# Redesigning a minibinder for a Rap1a immunity protein domain

A lone tyrosine sits among the leucines and methionines of the site we are looking at, a largely helical surface on a Rap1a immunity protein domain-containing protein from Gammaproteobacteria. Every structure and binding effect here comes from computation, with nothing measured at the bench.

The target: MRQLFKWISAVMVGVLLSSTSFAQTKHPDYSPQIKESFLSGCILDPELTNYCHCIINDLPNHLSEKAFGRASEALMRGEMTAETEGVAKSISRCLPEVPETLMQPQ

The starting minibinder, 79 residues long: QQIKRKFLKLQRRMLRLIKKAGGNSKAKQELLQLLAQKIFNYYDYNRKQEKGEKNQEEEEEELEKVMEKIDKKIEKILQ

Structure prediction before any mutation:
């Protein structure tokens, strides 16, 4: 009885260690709902999947989730602010994830 | 369907232009902000479609106007 419980506790510790491998971003990771909403609008072709995931995972280095909301509203109005520059930084940093097949004219 | 294809074509063109600009040029920075604007306008359109709003033709027309504005701004950048 006690030996089986000790083995269960060891598994729990292993799971917690896996959770500590979070990327070191300045702001917390965005909610799943916000990420899914962004990805649905960004992935217009399956080949953009890695690029779009790179962007939404990099954005917390520049913007909190609240600031991302403000930036998206400003961008829809065509306004350029410090927060919209933060979005552009993630778009630029993630450019290597765009496959060469999408870069060819056709 | 058709609007998605047009937005993908615009996105591909903008990505090619950004790659060619290189470095931290002013043109590259302007293209990156236009790409951000384009992405978020399509996201907003999708969000409205998921809510089941019944004005799809009006929303598509608004999106077409946004694309036209972005195209004109790109031409100014490239002059």
């Amino acid at each position: 009885m006690r030996q089986l419980f000790k083995w269960i506790s060891a598994v729990m510790v292993g799971v917690l260690l896996s959770s500590t491998s979070f990327a070191q971003t300045k702001h917390p990771d965005y909610s799943p709902q916000i990420k899914e909403s962004f990805l649905s609008g960004c992935i217009l072709d399956p080949e953009l999947t890695n690029y779009c995931h790179c962007i939404i995972n990099d954005l917390p280095n520049h913007l909190s989730e609240k600031a991302f909301g403000r930036a998206s509203e400003a961008l829809m109005r065509g306004e350029m602010t410090a927060e919209t520059e933060g979005v552009a930084k993630s778009i630029s940093r993630c450019l290597p994830e765009v496959p060469e097949t999408l870069m060819q004219p056709q | 369907q058709q609007i998605k294809r047009k937005f993908l074509k615009l996105q591909r063109r903008m990505l090619r232009l950004i790659k060619k600009a290189g470095g931290n040029s002013k043109a590259k920075q302007e293209l990156l902000q236009l790409l951000a604007q384009k992405i978020f306008n399509y996201y907003d359109y999708n969000r409205k479609q998921e809510k089941g709003e019944k004005n799809q033709e009006e929303e598509e027309e608004e999106l077409e106007k946004v694309m036209e504005k972005i195209d004109k701004k790109i031409e100014k950048i490239l002059q």

The binder meets the target mainly through its first two helices. A script picks changes in pairs, and each design is compared with the working design, the best so far. Changed residues belong to the binder and the partners they touch belong to the target.

1. R12W and R16V replace two arginines on helix 1. Arg12 touches the target's Leu102, while Arg16 lies along Met103, Gln104 and Pro105. How would you describe their predicted impact on binding? Result: Negative, most likely. Trp12 adds a contact with Leu48, but Val16 keeps only Met103. The short valine may give up more than the tryptophan gains. The starting sequence remains the working design.

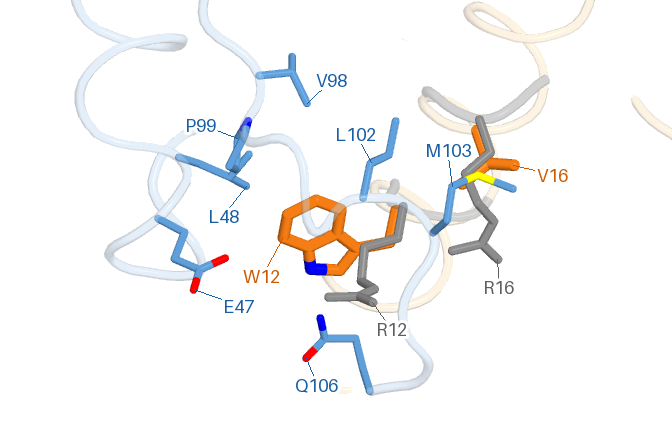
R12W and R16V near Leu48, Leu102 and Met103, with old side chains in gray, new ones in orange and target residues in blue. These views use one predicted model apiece and draw its polar contacts as dashes; the description keeps to bonds found in a majority of the models.

2. Next come Q11W and F40Y. Gln11 on helix 1 grazes the target's Cys42, Leu44 and Leu48, and Phe40 on helix 2 nestles among Phe38, Phe68, Ser72, Leu75 and Val87. Do they push predicted affinity up or down? Result: Down, sharply. The complex can no longer be modelled reliably, so there are no contacts to interpret. A hydroxyl in that greasy pocket could be costly, as could the bulky tryptophan.

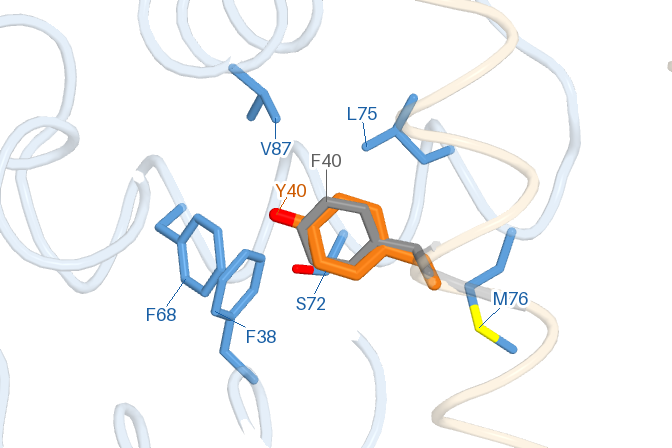
F40Y amid the target's Phe38, Phe68, Leu75 and Val87.

3. F40I puts a branched aliphatic side chain in the same pocket, while Q56L alters a helix 3 residue with no lasting target contact. Can the pair be regarded as beneficial? Result: Yes, the prediction improves, and both changes enter the working design. Ile40 keeps Phe68, Ser72 and Leu75 but lets go of Phe38 and Val87, and Leu56 stays off the interface. The binder's Tyr43 now reaches Phe38, its Gln37 meets Leu75, and its Asn46 hydrogen-bonds to Ser40. A smaller hydrophobe may let helix 2 settle better, though neither change is tested alone.

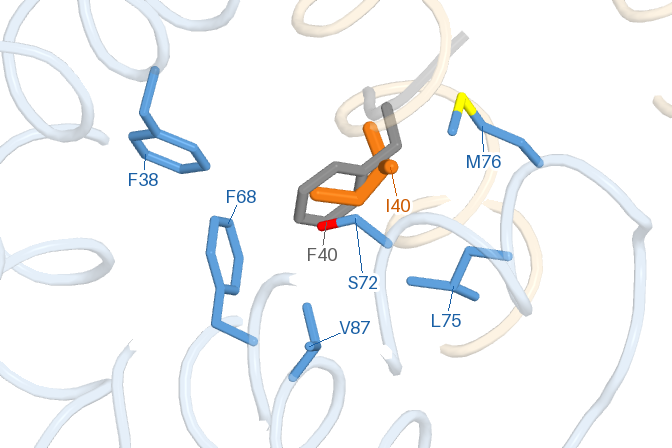
F40I beside the target's Phe68, Ser72 and Leu75.

4. On helix 2, Gln37 rests against the target's Leu75, and Glu50 hydrogen-bonds to Ser37 and Ser40. What happens to predicted binding with Q37A and E50K? Result: It likely stays put, and the working design stands. Ala37 still touches Leu75. Lys50 only skims the surface, and the binder's Asn46 loses its bond to Ser40, suggesting that these polar links are dispensable.

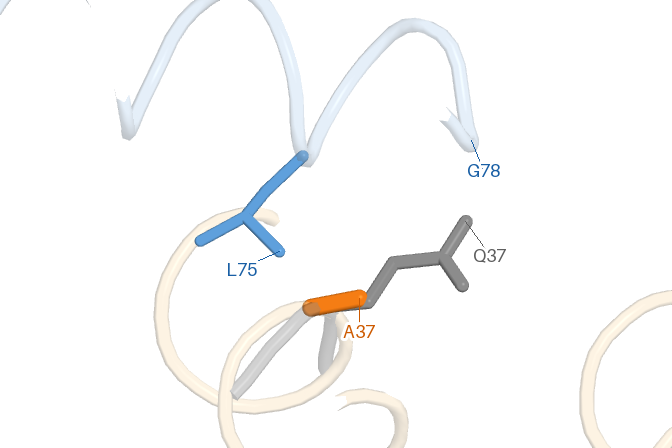
Q37A near the target's Leu75 and Gly78.

5. Arg12 touches the target's Leu102 and hydrogen-bonds to the Gln104 backbone, while Leu32 on helix 2 sits against Ile91 and Ser92. What impact should we expect from R12Y and L32M? Result: Negative, most likely. Tyr12 trades the backbone bond for one to Asp45 and touches Leu48 as well as Leu102. Met32 keeps the leucine's partners. These contacts do not explain the decline.

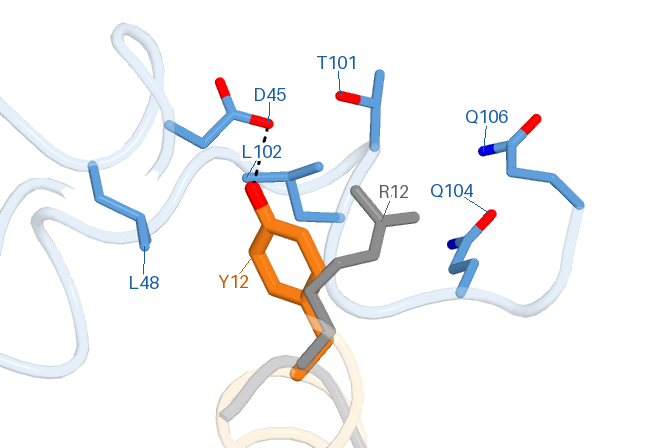
R12Y among the target's Asp45, Leu48, Leu102 and Gln104.

6. Q11K lengthens the residue that brushes the target's Cys42, Leu44 and Leu48. K73R changes a helix 3 lysine just within reach of Gly78. Does modelled affinity go up or down? Result: Down. Lys11 bonds to the Cys42 backbone and leans on Leu48, while Arg73 makes no stable contact. The binder's Arg12 gains a salt bridge with Asp45, but its Ile18 leaves Leu95. Perhaps the polar gains cannot repay that lost hydrophobic contact.

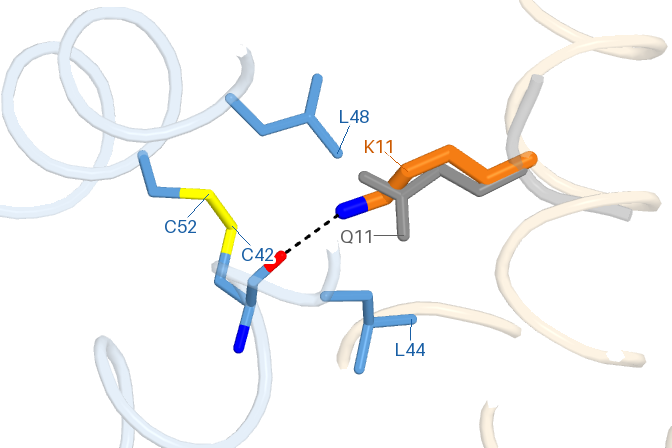
Q11K near the target's Cys42, Leu44 and Leu48.

7. R12N shortens the arginine that reaches the target's Leu102 and Gln104, and L35I reshapes a helix 2 leucine lying against Ile91. Is this expected to help the binder engage? Result: No, it is predicted to be detrimental. Ile35 holds on to Ile91, but Asn12 hardly reaches Leu102. The binder's Tyr43 also loses Phe38, and its Asn46 loses the Ser40 bond. Lost reach at position 12 or a shift of helix 2 could be responsible.

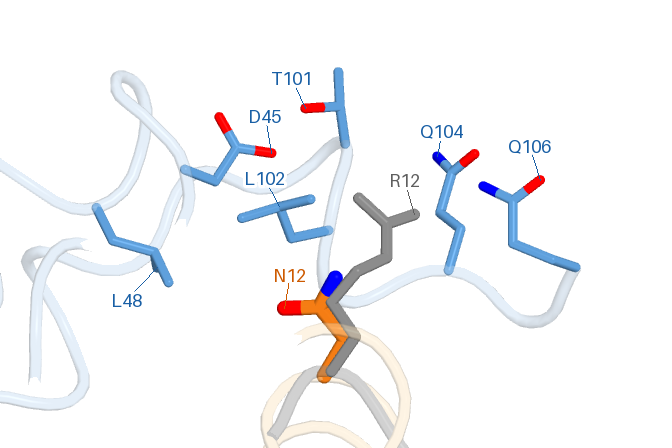
R12N near the target's Leu102 and Gln104.

8. Lys4, early in helix 1, touches the target's Leu44, and Glu50 bonds to Ser37 and Ser40. What happens to computed binding in the K4R, E50F variant? Result: It likely holds level, so neither change is kept. Arg4 adds hydrogen bonds to the Ile43 and Leu44 backbone, while Phe50 finds no regular partner. The effects may cancel, or both positions may simply matter little.

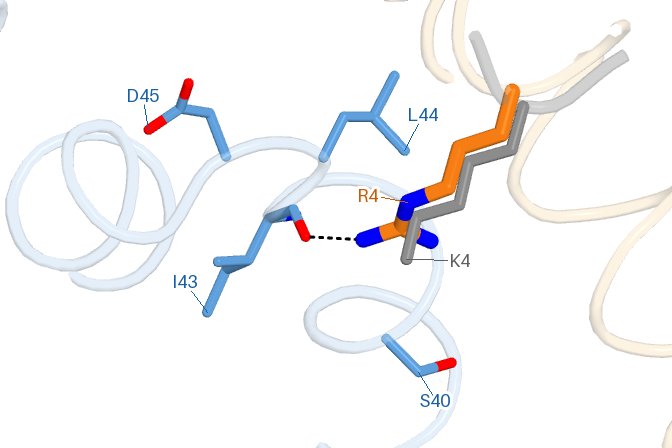
K4R beside the target's Ile43 and Leu44.

9. On helix 2, Gln33 touches the target's Met80 and Asp44 touches Met76. How would you describe the predicted impact of Q33F and D44G? Result: Negligible, most likely. Phe33 spreads across Leu75, Gly78, Glu79 and Met80, while Gly44 all but loses Met76. Any gain from the ring may be offset by glycine, which tends to destabilize helices.

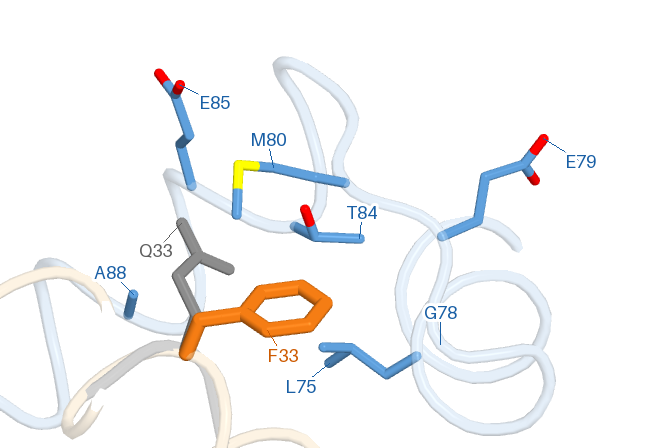
Q33F near the target's Leu75, Gly78, Glu79 and Met80.

10. F7Y adds a hydroxyl to a helix 1 ring that grazes the target's Leu44, and L32F enlarges the leucine against Ile91 and Ser92. Which way does predicted affinity move? Result: Down, by a lot. Tyr7 remains marginal. Phe32 leaves Ile91 and lies against Ala88, Ser92 and Leu95, while the binder's Ile18 loses Leu95 and its Leu15 loses Met103. The ring plausibly crowds helix 1 out of position.

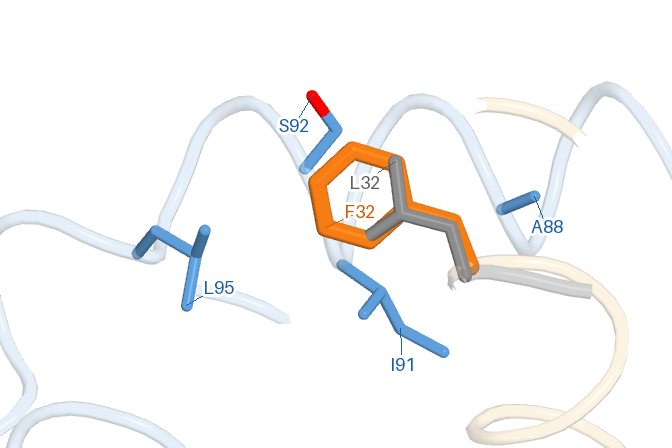
L32F among the target's Ala88, Ile91, Ser92 and Leu95.

11. Asp44 touches the target's Met76, and Asn46 hydrogen-bonds to Ser40. Can D44H and N46Q be called beneficial for engagement? Result: No, they are predicted to be inconsequential. His44 keeps Met76, and the longer Gln46 only brushes Ser40 and Gly41. Again, losing that hydrogen bond seems to cost little.

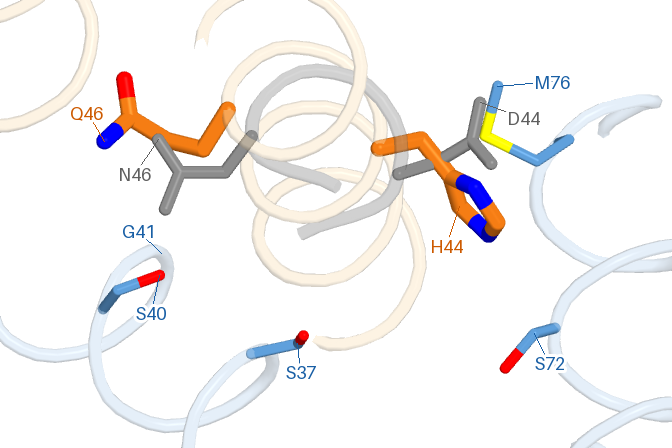
N46Q and D44H near the target's Ser40, Gly41 and Met76.

12. Leu8 on helix 1 covers the target's Leu44 and Asp45, while Ala36 on helix 2 faces Leu75 and Val87. What happens to modelled binding with L8M and A36V? Result: It likely drops steeply. Met8 keeps the same partners and Val36 adds Ile91, but the binder's Leu35 loses Ile91, its Ile40 loses Phe68 and its Leu15 loses Met103. Valine may act as a wedge where alanine lets the helix lie close.

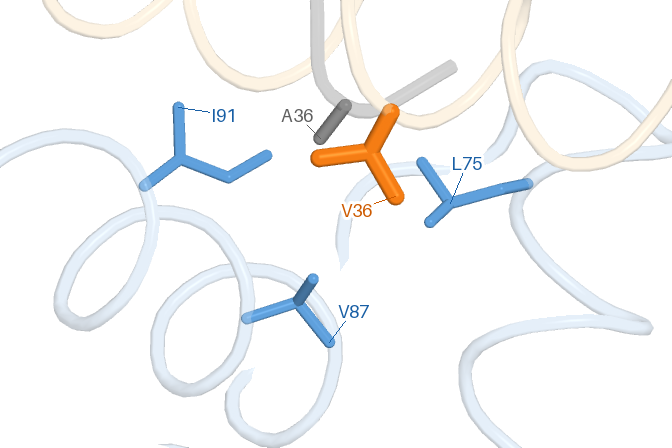
A36V facing the target's Leu75, Val87 and Ile91.

13. F7S and L8N make two hydrophobic residues polar. Phe7 grazes the target's Leu44, and Leu8 touches both Leu44 and Asp45. What is the expected impact on binding? Result: Negligible, most likely. Ser7 drops out of contact and Asn8 nearly does, while the binder's Arg12 picks up a salt bridge with Asp45. This end of helix 1 appears to carry little of the load.

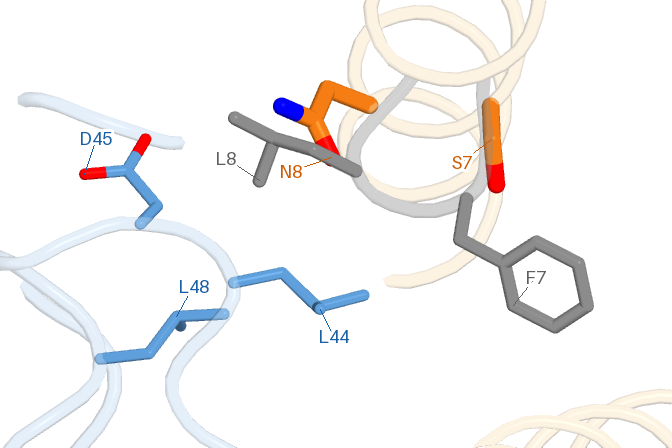
L8N and F7S near the target's Leu44 and Asp45.

14. Lys4 lies against the target's Leu44, and Leu32 against Ile91 and Ser92. Do K4L and L32H raise or lower predicted affinity? Result: They lower it greatly. Leu4 keeps Leu44. His32 hydrogen-bonds to Ser92 and touches Leu95 but abandons Ile91. As with phenylalanine, a ring seems a poor fit here, although K4L may share the blame.

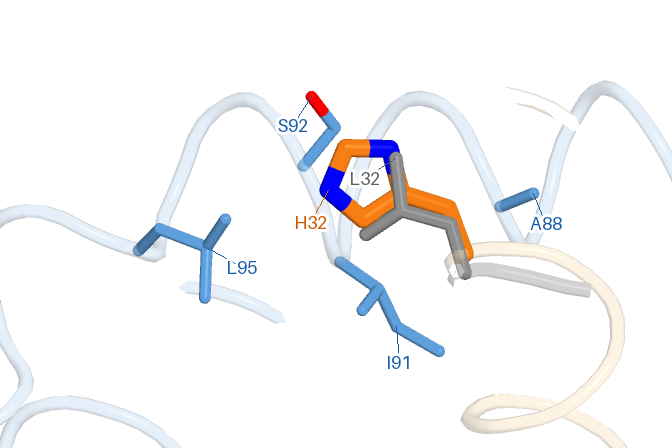
L32H near the target's Ile91, Ser92 and Leu95.

15. In the working design, Arg16 touches the target's Met103, and Ala36 faces Leu75 and Val87. Would R16L and A36L be expected to benefit binding? Result: No, the prediction worsens. Leu16 adds Pro105, and Leu36 keeps the alanine's partners. Yet the binder's Leu35 again loses Ile91 and its Ile40 loses Phe68. The echo of A36V suggests that bulk at position 36 lifts its neighbors away.

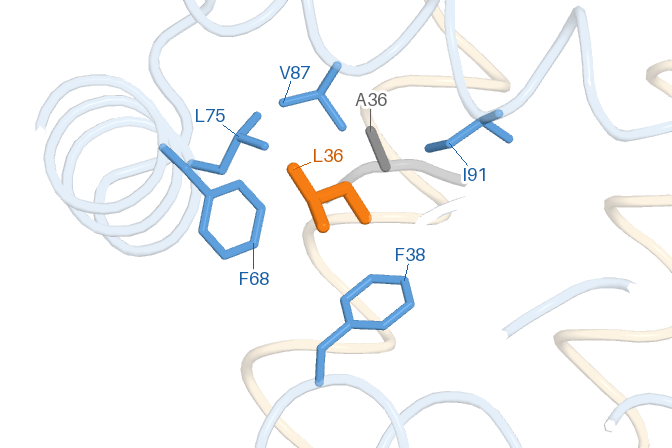
A36L among the target's Phe68, Leu75, Val87 and Ile91.

16. Q37R and I39R put two arginines on helix 2, where Gln37 touches the target's Leu75 and Ile39 sits against Phe38 and Ile91. What happens to predicted binding? Result: It likely falls a long way. Arg37 keeps Leu75 and adds Gly78, but Arg39 gives up both hydrophobic partners for Tyr51. Placing a charge in this nonpolar stretch is the likelier cause.

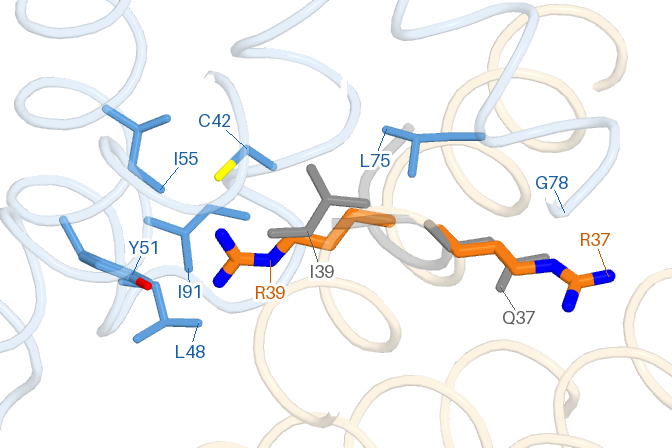
I39R and Q37R near the target's Tyr51, Leu75 and Ile91.

17. Phe7 skims the target's Leu44, and Leu8 covers Leu44 and Asp45. How would you describe the computed impact of F7W and L8V? Result: Negligible, most likely. Trp7 makes firmer contact with Leu44, and Val8 retains both partners. With neither polar nor reshaped hydrophobic residues making much difference, this corner looks tolerant.

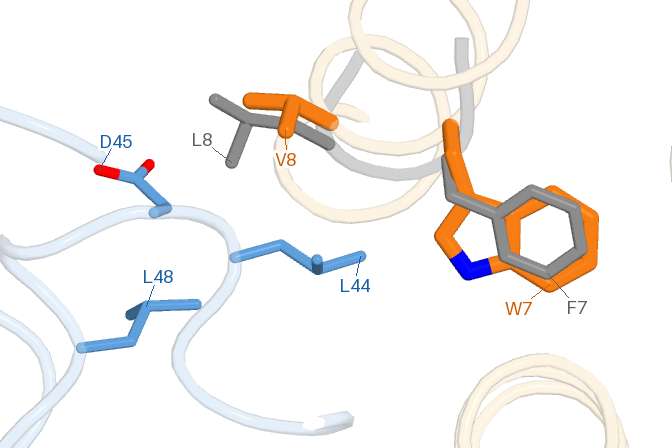
L8V and F7W near the target's Leu44, Asp45 and Leu48.

18. R12K and K19R swap basic residues on helix 1. Arg12 reaches the target's Leu102 and the Gln104 backbone, while Lys19 forms a salt bridge with Glu100 and touches Met103. Does modelled affinity go up or down? Result: Up, and both changes join the working design. Lys12 keeps Leu102 without the backbone bond, and Arg19 keeps both of the lysine's interactions. Arginine's broad charged tip may suit Glu100, but the contacts offer no clear explanation.

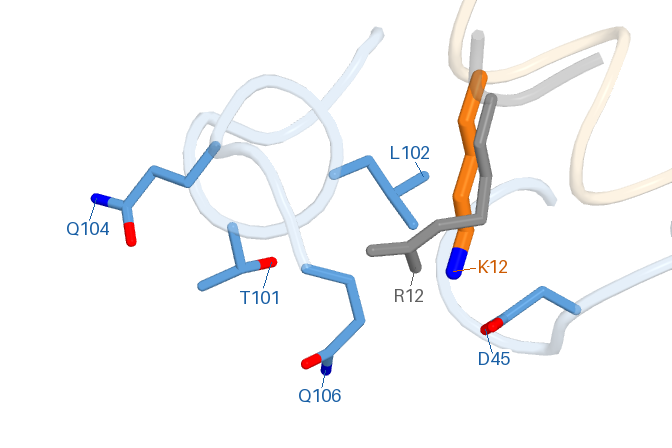
R12K near the target's Leu102 and Gln104.

19. Leu15 on helix 1 sits among the target's Tyr51, Val98 and Met103, while Asn46 bonds to Ser40 and touches Gly41. Can L15F and N46D be regarded as beneficial? Result: Yes, they are predicted to help, and both are kept. Phe15 retains the leucine's partners and adds Leu48 and Leu95, apparently filling the hydrophobic hollow more completely. Asp46 keeps its contacts and adds a hydrogen bond to the Gly41 backbone. Either change could account for the gain.

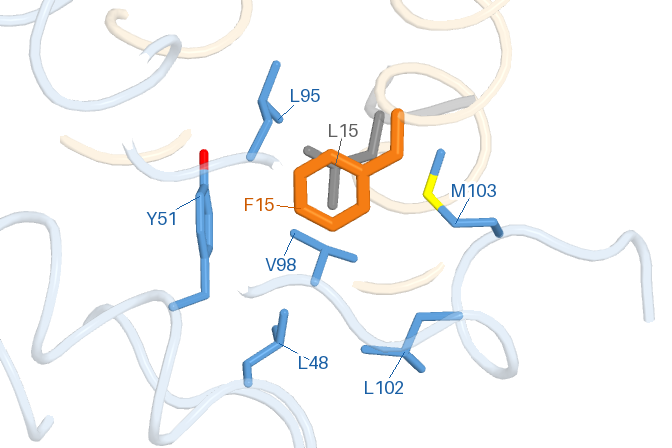
L15F among the target's Leu48, Tyr51, Leu95, Val98 and Met103.

That last design is the best overall, carrying R12K, L15F, K19R, F40I, N46D and Q56L. It is predicted to bind far better than the start, with a confidently modelled interface.

Its sequence: QQIKRKFLKLQKRMFRLIRKAGGNSKAKQELLQLLAQKIINYYDYDRKQEKGEKNLEEEEEELEKVMEKIDKKIEKILQ

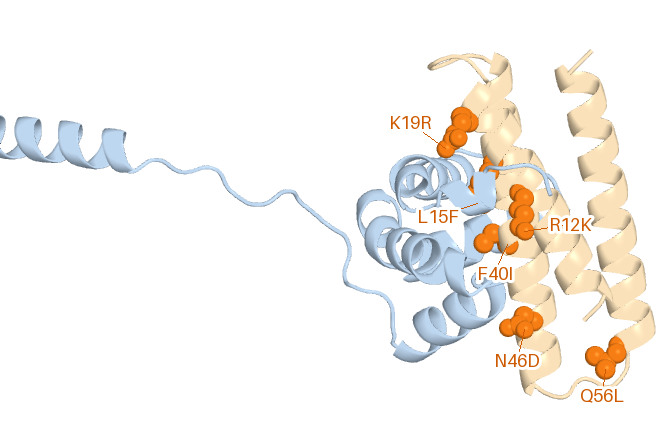
The final complex, with the target in pale blue, the binder in pale orange and side chains that differ from the start as orange spheres.

So what does this target want? Because changes come in pairs, each preference is an inference, but the predictions favor two well-fitted hydrophobic patches. On binder helix 1, Phe15 fills the hollow around the target's Tyr51. On helix 2, Leu35, Ile39 and Ile40 cover the target's Phe38, Phe68, Leu75 and Ile91 between them, with leucine preferred at binder position 32 and a small alanine at 36.

Around those patches, the predictions favor long basic side chains at binder positions 12, 16 and 19, with Arg19 facing the target's Glu100, and an aspartate at 46 bonding to the target's Ser40 and Gly41. Binder positions 7, 8, 44 and 50 look forgiving. The models argue against rings at binder positions 12 and 32, extra bulk at 36, a charge at 39 and, less certainly, tyrosine at 40. A new contact seems to be worth little if it pushes the binder's hydrophobic anchors out of place.